# Fitting a helical minibinder to a Campylobacter HTH domain

A tyrosine sits midway along one helix of the target, an HTH domain-containing protein from Campylobacter. Around it lie leucines, a valine and a few charged side chains, which together form the site facing a 78-residue minibinder.

Target sequence: MIKLYDELMKNRQLTKSTQLVFYVLNDFYKSSKNTNKHGEKVCRIKSKDIQALLNISQQTVVRAMKALSKAGYIEVSHGYLHVYEIKVLKVFK

Starting binder: MSEEKKSKEFFEKMEEAFDTLTRYYSEIVENRGSLSPERIREIKDELEDLIKYFKKEKNSRAAVIMIKLLENVLDLLN

Predicted complex (target, then binder):
């Protein structure tokens, strides 16, 4: 619980926008009832919804998804046309 | 459009609130158990003021997310 907040806050390679995107993904993921083809919980969210929520560009969302995936916080399964299918690997409790 | 109606002021406040909660989270964790009652009250008061601000925007998903984040940090002081 506290460990994940601390880990995220100490990760200086993650920009403020990237951290905010991750909190948005966590919120959607916690309430999601969707599963992928393997029965694993995922959230499906449109890039434009993240853009509007945080007032950020599409490019900023793309960079945030890449950074979060590289850091091991999420797995991204590509939906077409700016729809993301996201498995959150580190969930805030 | 409802999301386009959010002012520049709202997004600036959201960014300010995130900076504030991040700073306070670090202070709470780094000084666990050693914060004075007066400092704890100061932090609680500011977090509660921010929560009050975002509650005025209750129909916004972004405001709801910010409230949840602020409440998570506030709960560390209880």
């Amino acid at each position: 619980m506290i460990k994940l907040y601390d880990e995220l806050m100490k990760n200086r390679q993650l920009t403020k926008s990237t951290q905010l995107v991750f909190y948005v993904l966590n919120d959607f993921y916690k309430s999601s009832k969707n599963t992928n083809k393997h029965g694993e919980k995922v959230c499906r969210i449109k890039s434009k919804d993240i853009q509007a929520l945080l007032n950020i560009s599409q490019q900023t969302v793309v960079r945030a998804m890449k950074a979060l995936s590289k850091a091991g916080y999420i797995e991204v399964s590509h939906g077409y046309l700016h729809v993301y299918e996201i498995k959150v690997l580190k969930v805030f409790k | 459009m409802s999301e386009e109606k959010k002012s520049k002021e709202f997004f600036e406040k959201m960014e300010e609130a995130f900076d504030t909660l991040t700073r306070y989270y670090s202070e709470i964790v780094e000084n666990r158990g050693s914060l004075s009652p007066e400092r704890i009250r100061e932090i609680k008061d500011e977090l509660e003021d921010l929560i009050k601000y975002f509650k005025k925007e209750k129909n916004s998903r972004a405001a709801v997310i910010m409230i949840k984040l602020l409440e998570n940090v506030l709960d560390l002081l209880n």

All structures here are computed, and each effect comes from comparing modelled interfaces rather than from measurement. Every mutant is built on the incumbent, the best design so far, and judged against it. Substitutions always refer to the binder.

## 1. L69I

Problem: Binder L69, in helix 3, rests against target Y23. What does L69I do?

Solution: Predicted affinity is essentially unchanged, and the starting design stays. I69 still meets Y23, so either branching pattern seems to suit the ring.

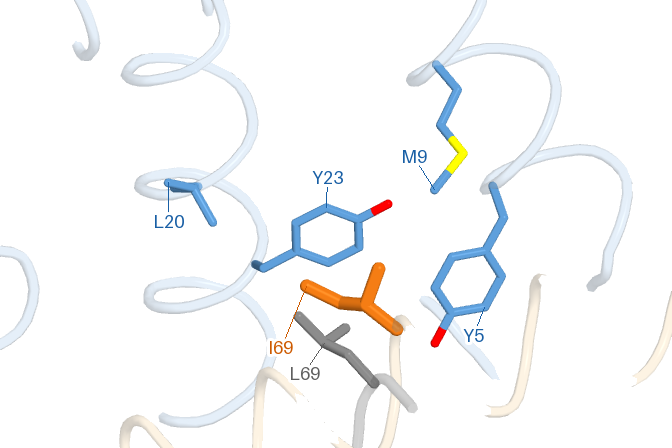
L69I near target Y5, M9, L20 and Y23, with the old side chain gray, the new one orange and target residues blue. Each close-up shows one of several predicted models, with close polar atoms joined by dashes; only those that persist from model to model count as bonds in the text.

## 2. E15A+Y25R

Problem: In binder helix 1, E15 forms a salt bridge with target K16. Y25 lies against target Y5, D6 and M9 and hydrogen-bonds to the backbone of I2. How does E15A+Y25R fare?

Solution: It brings a large predicted loss, with no reliable binding arrangement. A charge pair and an aromatic contact are removed together, so their costs cannot be separated.

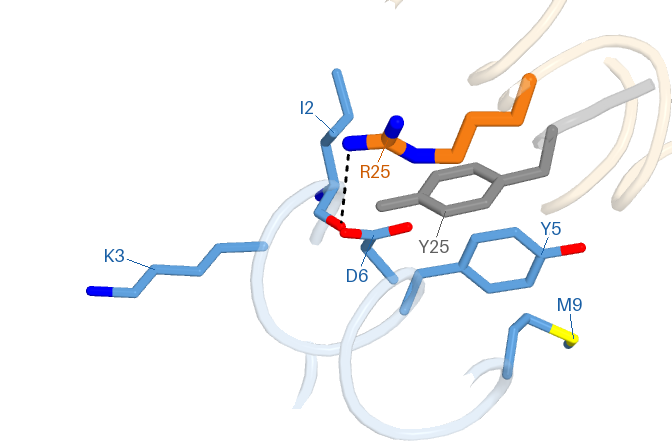
Y25R with target I2, K3, Y5, D6 and M9.

## 3. Y25M

Problem: Binder Y25 offers both a ring and a hydroxyl to the target's first residues. What follows from Y25M?

Solution: The mutant is less likely to bind, by the model, and its placement is uncertain. Methionine is hydrophobic but has neither a flat ring nor a hydroxyl, and either may matter here.

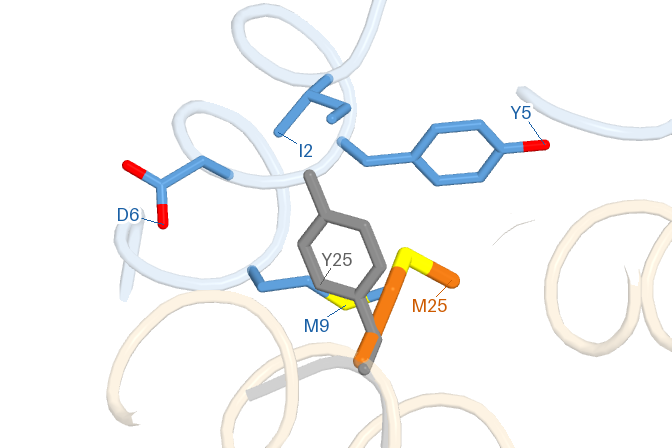
Y25M, laid onto the earlier design's pose, with target I2, Y5, D6 and M9.

## 4. F11H+R61V

Problem: Binder F11, in helix 1, touches target L54 and N55. R61, in helix 3, pairs with target D27 and leans on F28 and L53. What about F11H+R61V?

Solution: The pair is expected to reduce affinity sharply, and the model cannot settle on a complex. Histidine is more polar than phenylalanine, while valine is short and uncharged. Either could be responsible.

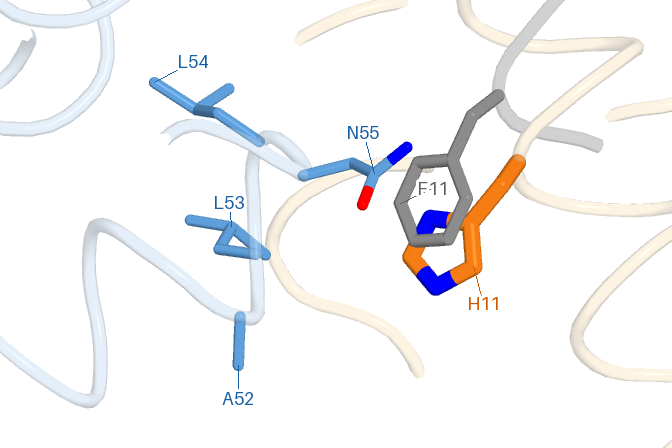
F11H with target A52, L53, L54 and N55.

## 5. A62Q+L76F

Problem: In binder helix 3, A62 touches target L53 and L76 touches target I2. How does A62Q+L76F compare?

Solution: The predicted loss is large, and no dependable pose emerges. Glutamine may put a polar amide against a leucine, or phenylalanine may crowd I2; this mutant cannot say which.

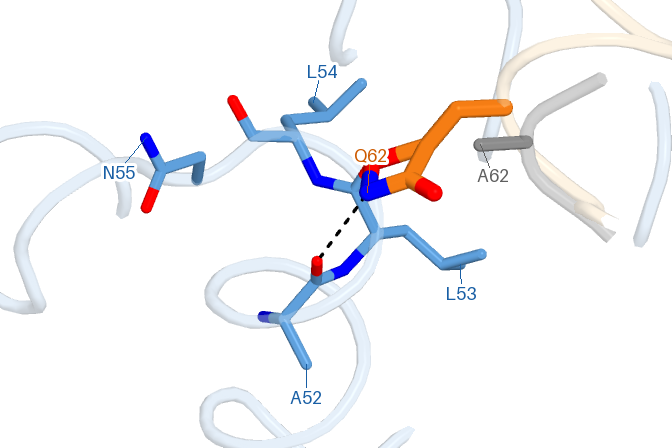
A62Q with target A52, L53, L54 and N55.

## 6. L21M+L76F

Problem: Binder L21, in helix 1, only grazes target M9, and L76 meets target I2. What does L21M+L76F do?

Solution: Predicted binding holds level, so the incumbent stays. M21 also grazes M9, and F76 keeps the I2 contact. Since F76 is tolerated here, Q62 becomes the likelier cause of the previous loss.

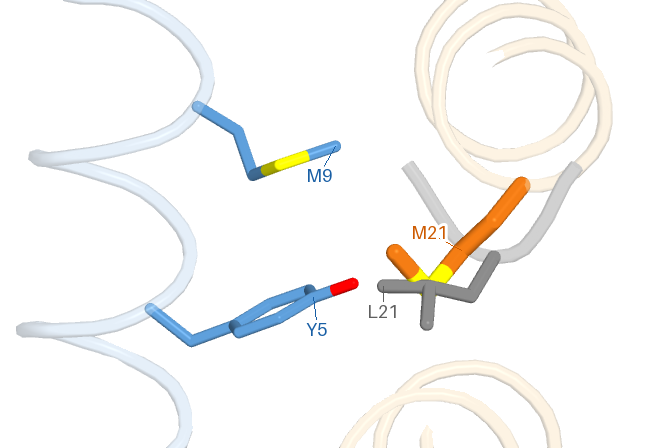
L21M with target Y5 and M9.

## 7. F18T

Problem: Binder F18, in helix 1, nestles among target K16, Q19, L20 and Y23. What is the effect of F18T?

Solution: F18T is expected to reduce affinity, and the binder's position becomes doubtful. Small, polar threonine probably cannot cover the surface that the ring spans.

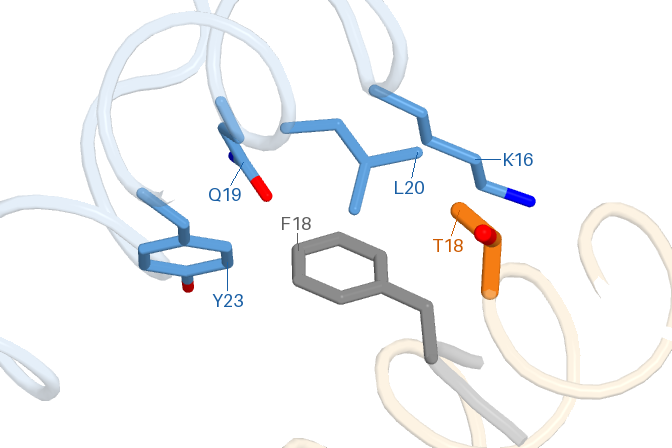
F18T with target K16, Q19, L20 and Y23.

## 8. A62V

Problem: The methyl group of binder A62 touches target L53. What happens with A62V?

Solution: A large predicted gain makes this mutant the incumbent. V62 keeps the L53 contact, and binder N72 now reaches target M1. Valine plausibly fills the space beside the leucine better than alanine, without glutamine's length or polarity.

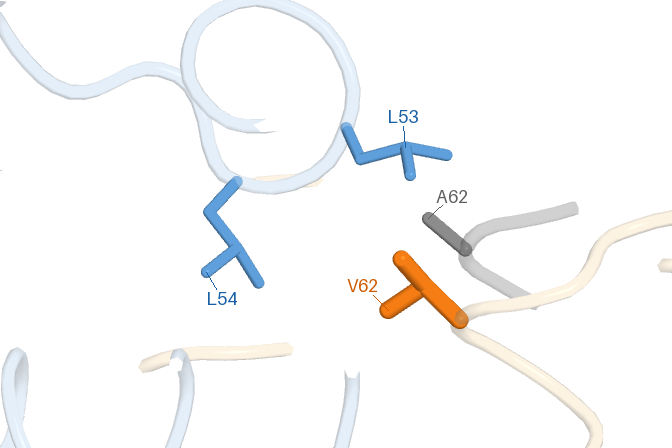
A62V with target L53 and L54.

## 9. M14Y

Problem: Binder M14, in helix 1, sits against target L54. How does M14Y fare?

Solution: By the model, it is far less likely to bind, and no convincing complex forms. A rigid ring with a polar tip may not fit where flexible methionine does.

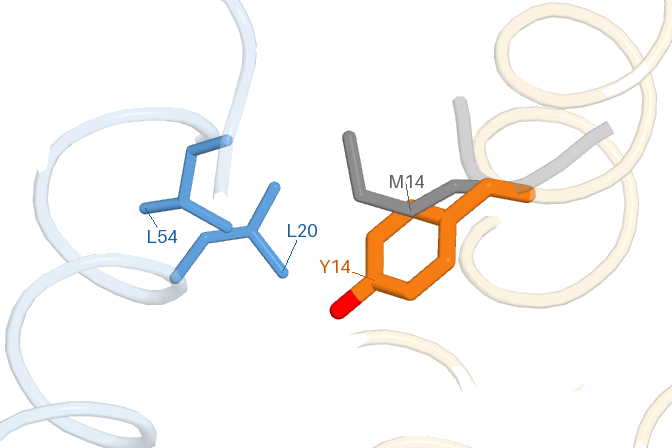
M14Y with target L20 and L54.

## 10. R61W+L69I

Problem: Binder R61 forms a salt bridge with target D27 and touches F28 and L53, while L69 now contacts target Y5 and Y23. What does R61W+L69I do?

Solution: Expected affinity falls steeply, and the pose is unreliable. L69I alone was neutral in the starting design, so suspicion falls on tryptophan, which adds bulk and cannot form the salt bridge.

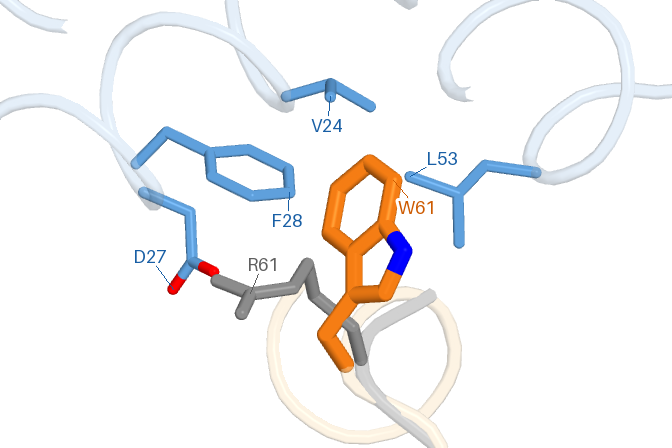
R61W, laid onto the earlier design's pose, with target V24, D27, F28 and L53.

## 11. K68S+L69M

Problem: In this incumbent, binder K68 in helix 3 has no lasting target contact, and L69 touches target Y5 and Y23. What about K68S+L69M?

Solution: The result is a predicted loss. S68 makes no stable contact either, M69 keeps only Y23, and binder F18 loses its hold on that tyrosine. Looser packing around Y23 may be the reason, though neither substitution is isolated.

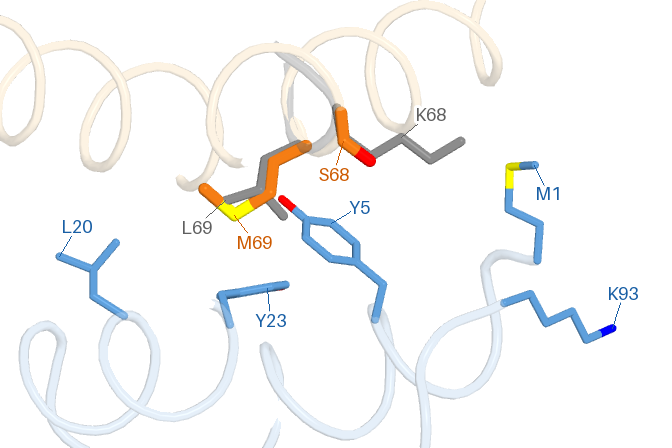
K68S+L69M with target M1, Y5, L20, Y23 and K93.

## 12. E15D+N72Y

Problem: Binder E15 now only brushes target K16, and N72, in helix 3, touches target M1 and Y5. How does E15D+N72Y compare?

Solution: The pair is expected to enhance affinity and becomes the incumbent. D15 still only brushes K16, but Y72 lies against target K3, Y5 and D6 and hydrogen-bonds to D6. Binder Y25 also gains target K10, and binder V73 gains target M9. The contacts point to the tyrosine's ring and hydroxyl, although it is not tested alone.

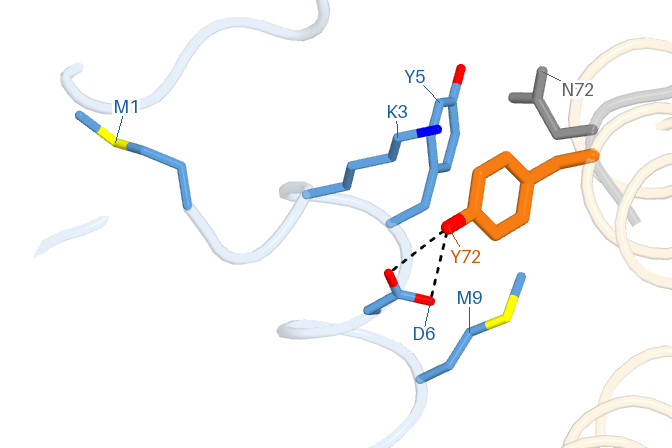
N72Y with target M1, K3, Y5, D6 and M9.

## 13. E3A+I65T

Problem: Binder E3, in a loop, touches target L53, and I65, in helix 3, covers target Y23 and V24. What follows from E3A+I65T?

Solution: A large predicted loss follows. A3 retains L53, but T65 keeps only Y23, and binder V73 parts from target M9. A smaller, polar residue on this hydrophobic patch is the likelier cause, though E3A may contribute.

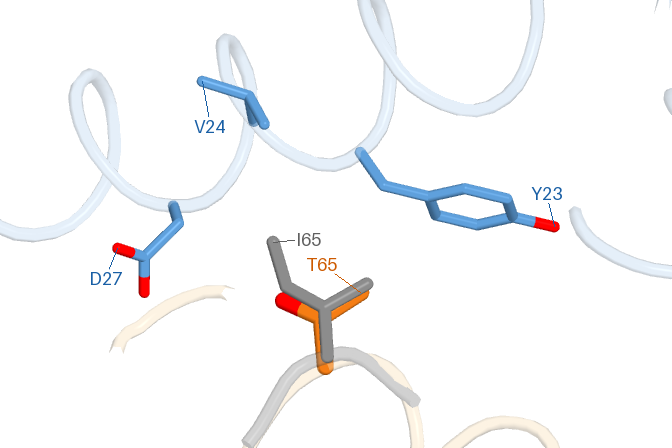
I65T with target Y23, V24 and D27.

## 14. R61Y

Problem: Binder R61 still pairs with target D27 beside F28 and L53. What does R61Y do?

Solution: The mutant is much less likely to bind, by the model. Y61 touches target V24, D27, F28 and L53, with a hydrogen bond to D27 replacing the salt bridge. Binder Y25 trades target K10 for Y5, while binder E3 and M14 lose target L53 and L54, respectively. Like valine and tryptophan, tyrosine lacks the positive charge that this position appears to need.

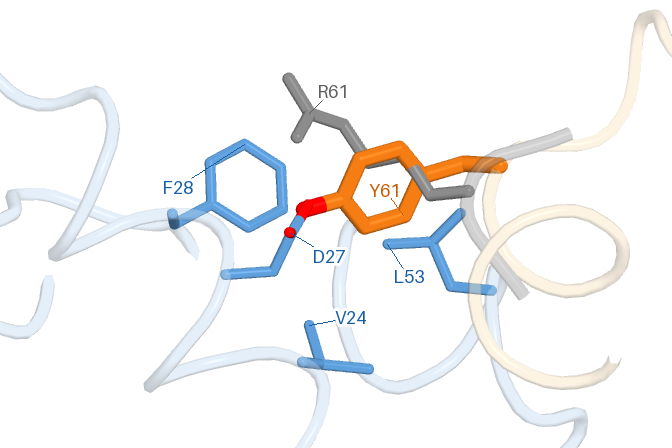
R61Y with target V24, D27, F28 and L53.

## 15. K68R+L69I

Problem: Binder K68 makes only glancing contact with target Y5, and L69 touches target Y5 and Y23. How does K68R+L69I fare?

Solution: With a predicted gain, it becomes the incumbent. R68 forms a salt bridge with target D27, and I69 keeps Y23 but not Y5. Binder D19 and L21 also engage target K16 and M9, respectively. Arginine's reach and broad charged tip probably help, since L69I alone was neutral, albeit in an earlier background.

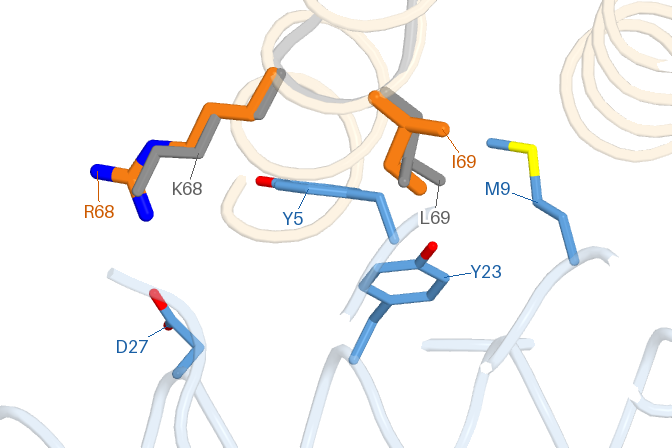
K68R+L69I with target Y5, M9, Y23 and D27.

## 16. I43M

Problem: Binder I43, in helix 2, makes no consistent contact with the target. What is the effect of I43M?

Solution: It is expected to reduce affinity greatly. M43 also stays clear of the target, yet binder D19 and L21 lose target K16 and M9, while binder M14 gains target L20. Direct contacts do not explain this; a shift in the binder's own packing is one possibility.

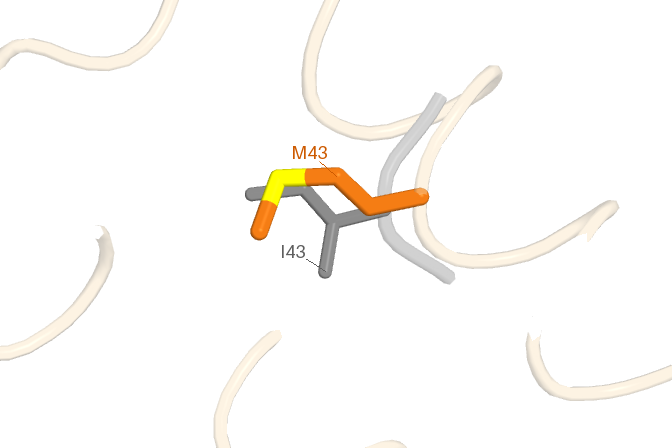
I43M, with no target residue close enough to be drawn.

## The resulting design

The best design overall is mutant 15, which carries E15D+A62V+K68R+L69I+N72Y. Its interface is modelled with confidence, and it shows a large predicted gain over the start.

Final binder: MSEEKKSKEFFEKMDEAFDTLTRYYSEIVENRGSLSPERIREIKDELEDLIKYFKKEKNSRVAVIMIRILEYVLDLLN

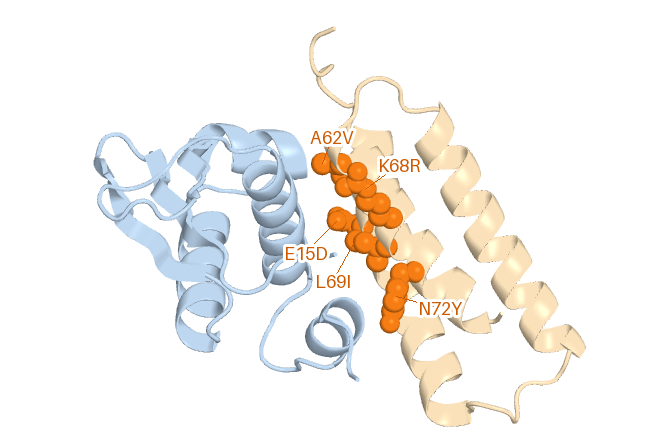
The whole final complex, with the target pale blue, the binder pale orange and side chains that differ from the start as orange spheres.

## What this target wants

The predictions favor hydrophobic cover from binder helices 1 and 3. Binder F18, I65 and either leucine or isoleucine at 69 surround target Y23. Binder F11, M14 and a compact valine at 62 cover target L53 and L54.

They also favor arginines at binder positions 61 and 68 facing target D27, and tyrosines at 25 and 72 that lie against the target's first helix and hydrogen-bond to D6. In the final model, binder D19 adds a salt bridge to target K16.

The predictions argue against small polar residues at binder position 18 and probably 65, tyrosine at 14, and losing Y25 or the charge at 61. Binder I43 is also best kept, even though it lies away from the interface.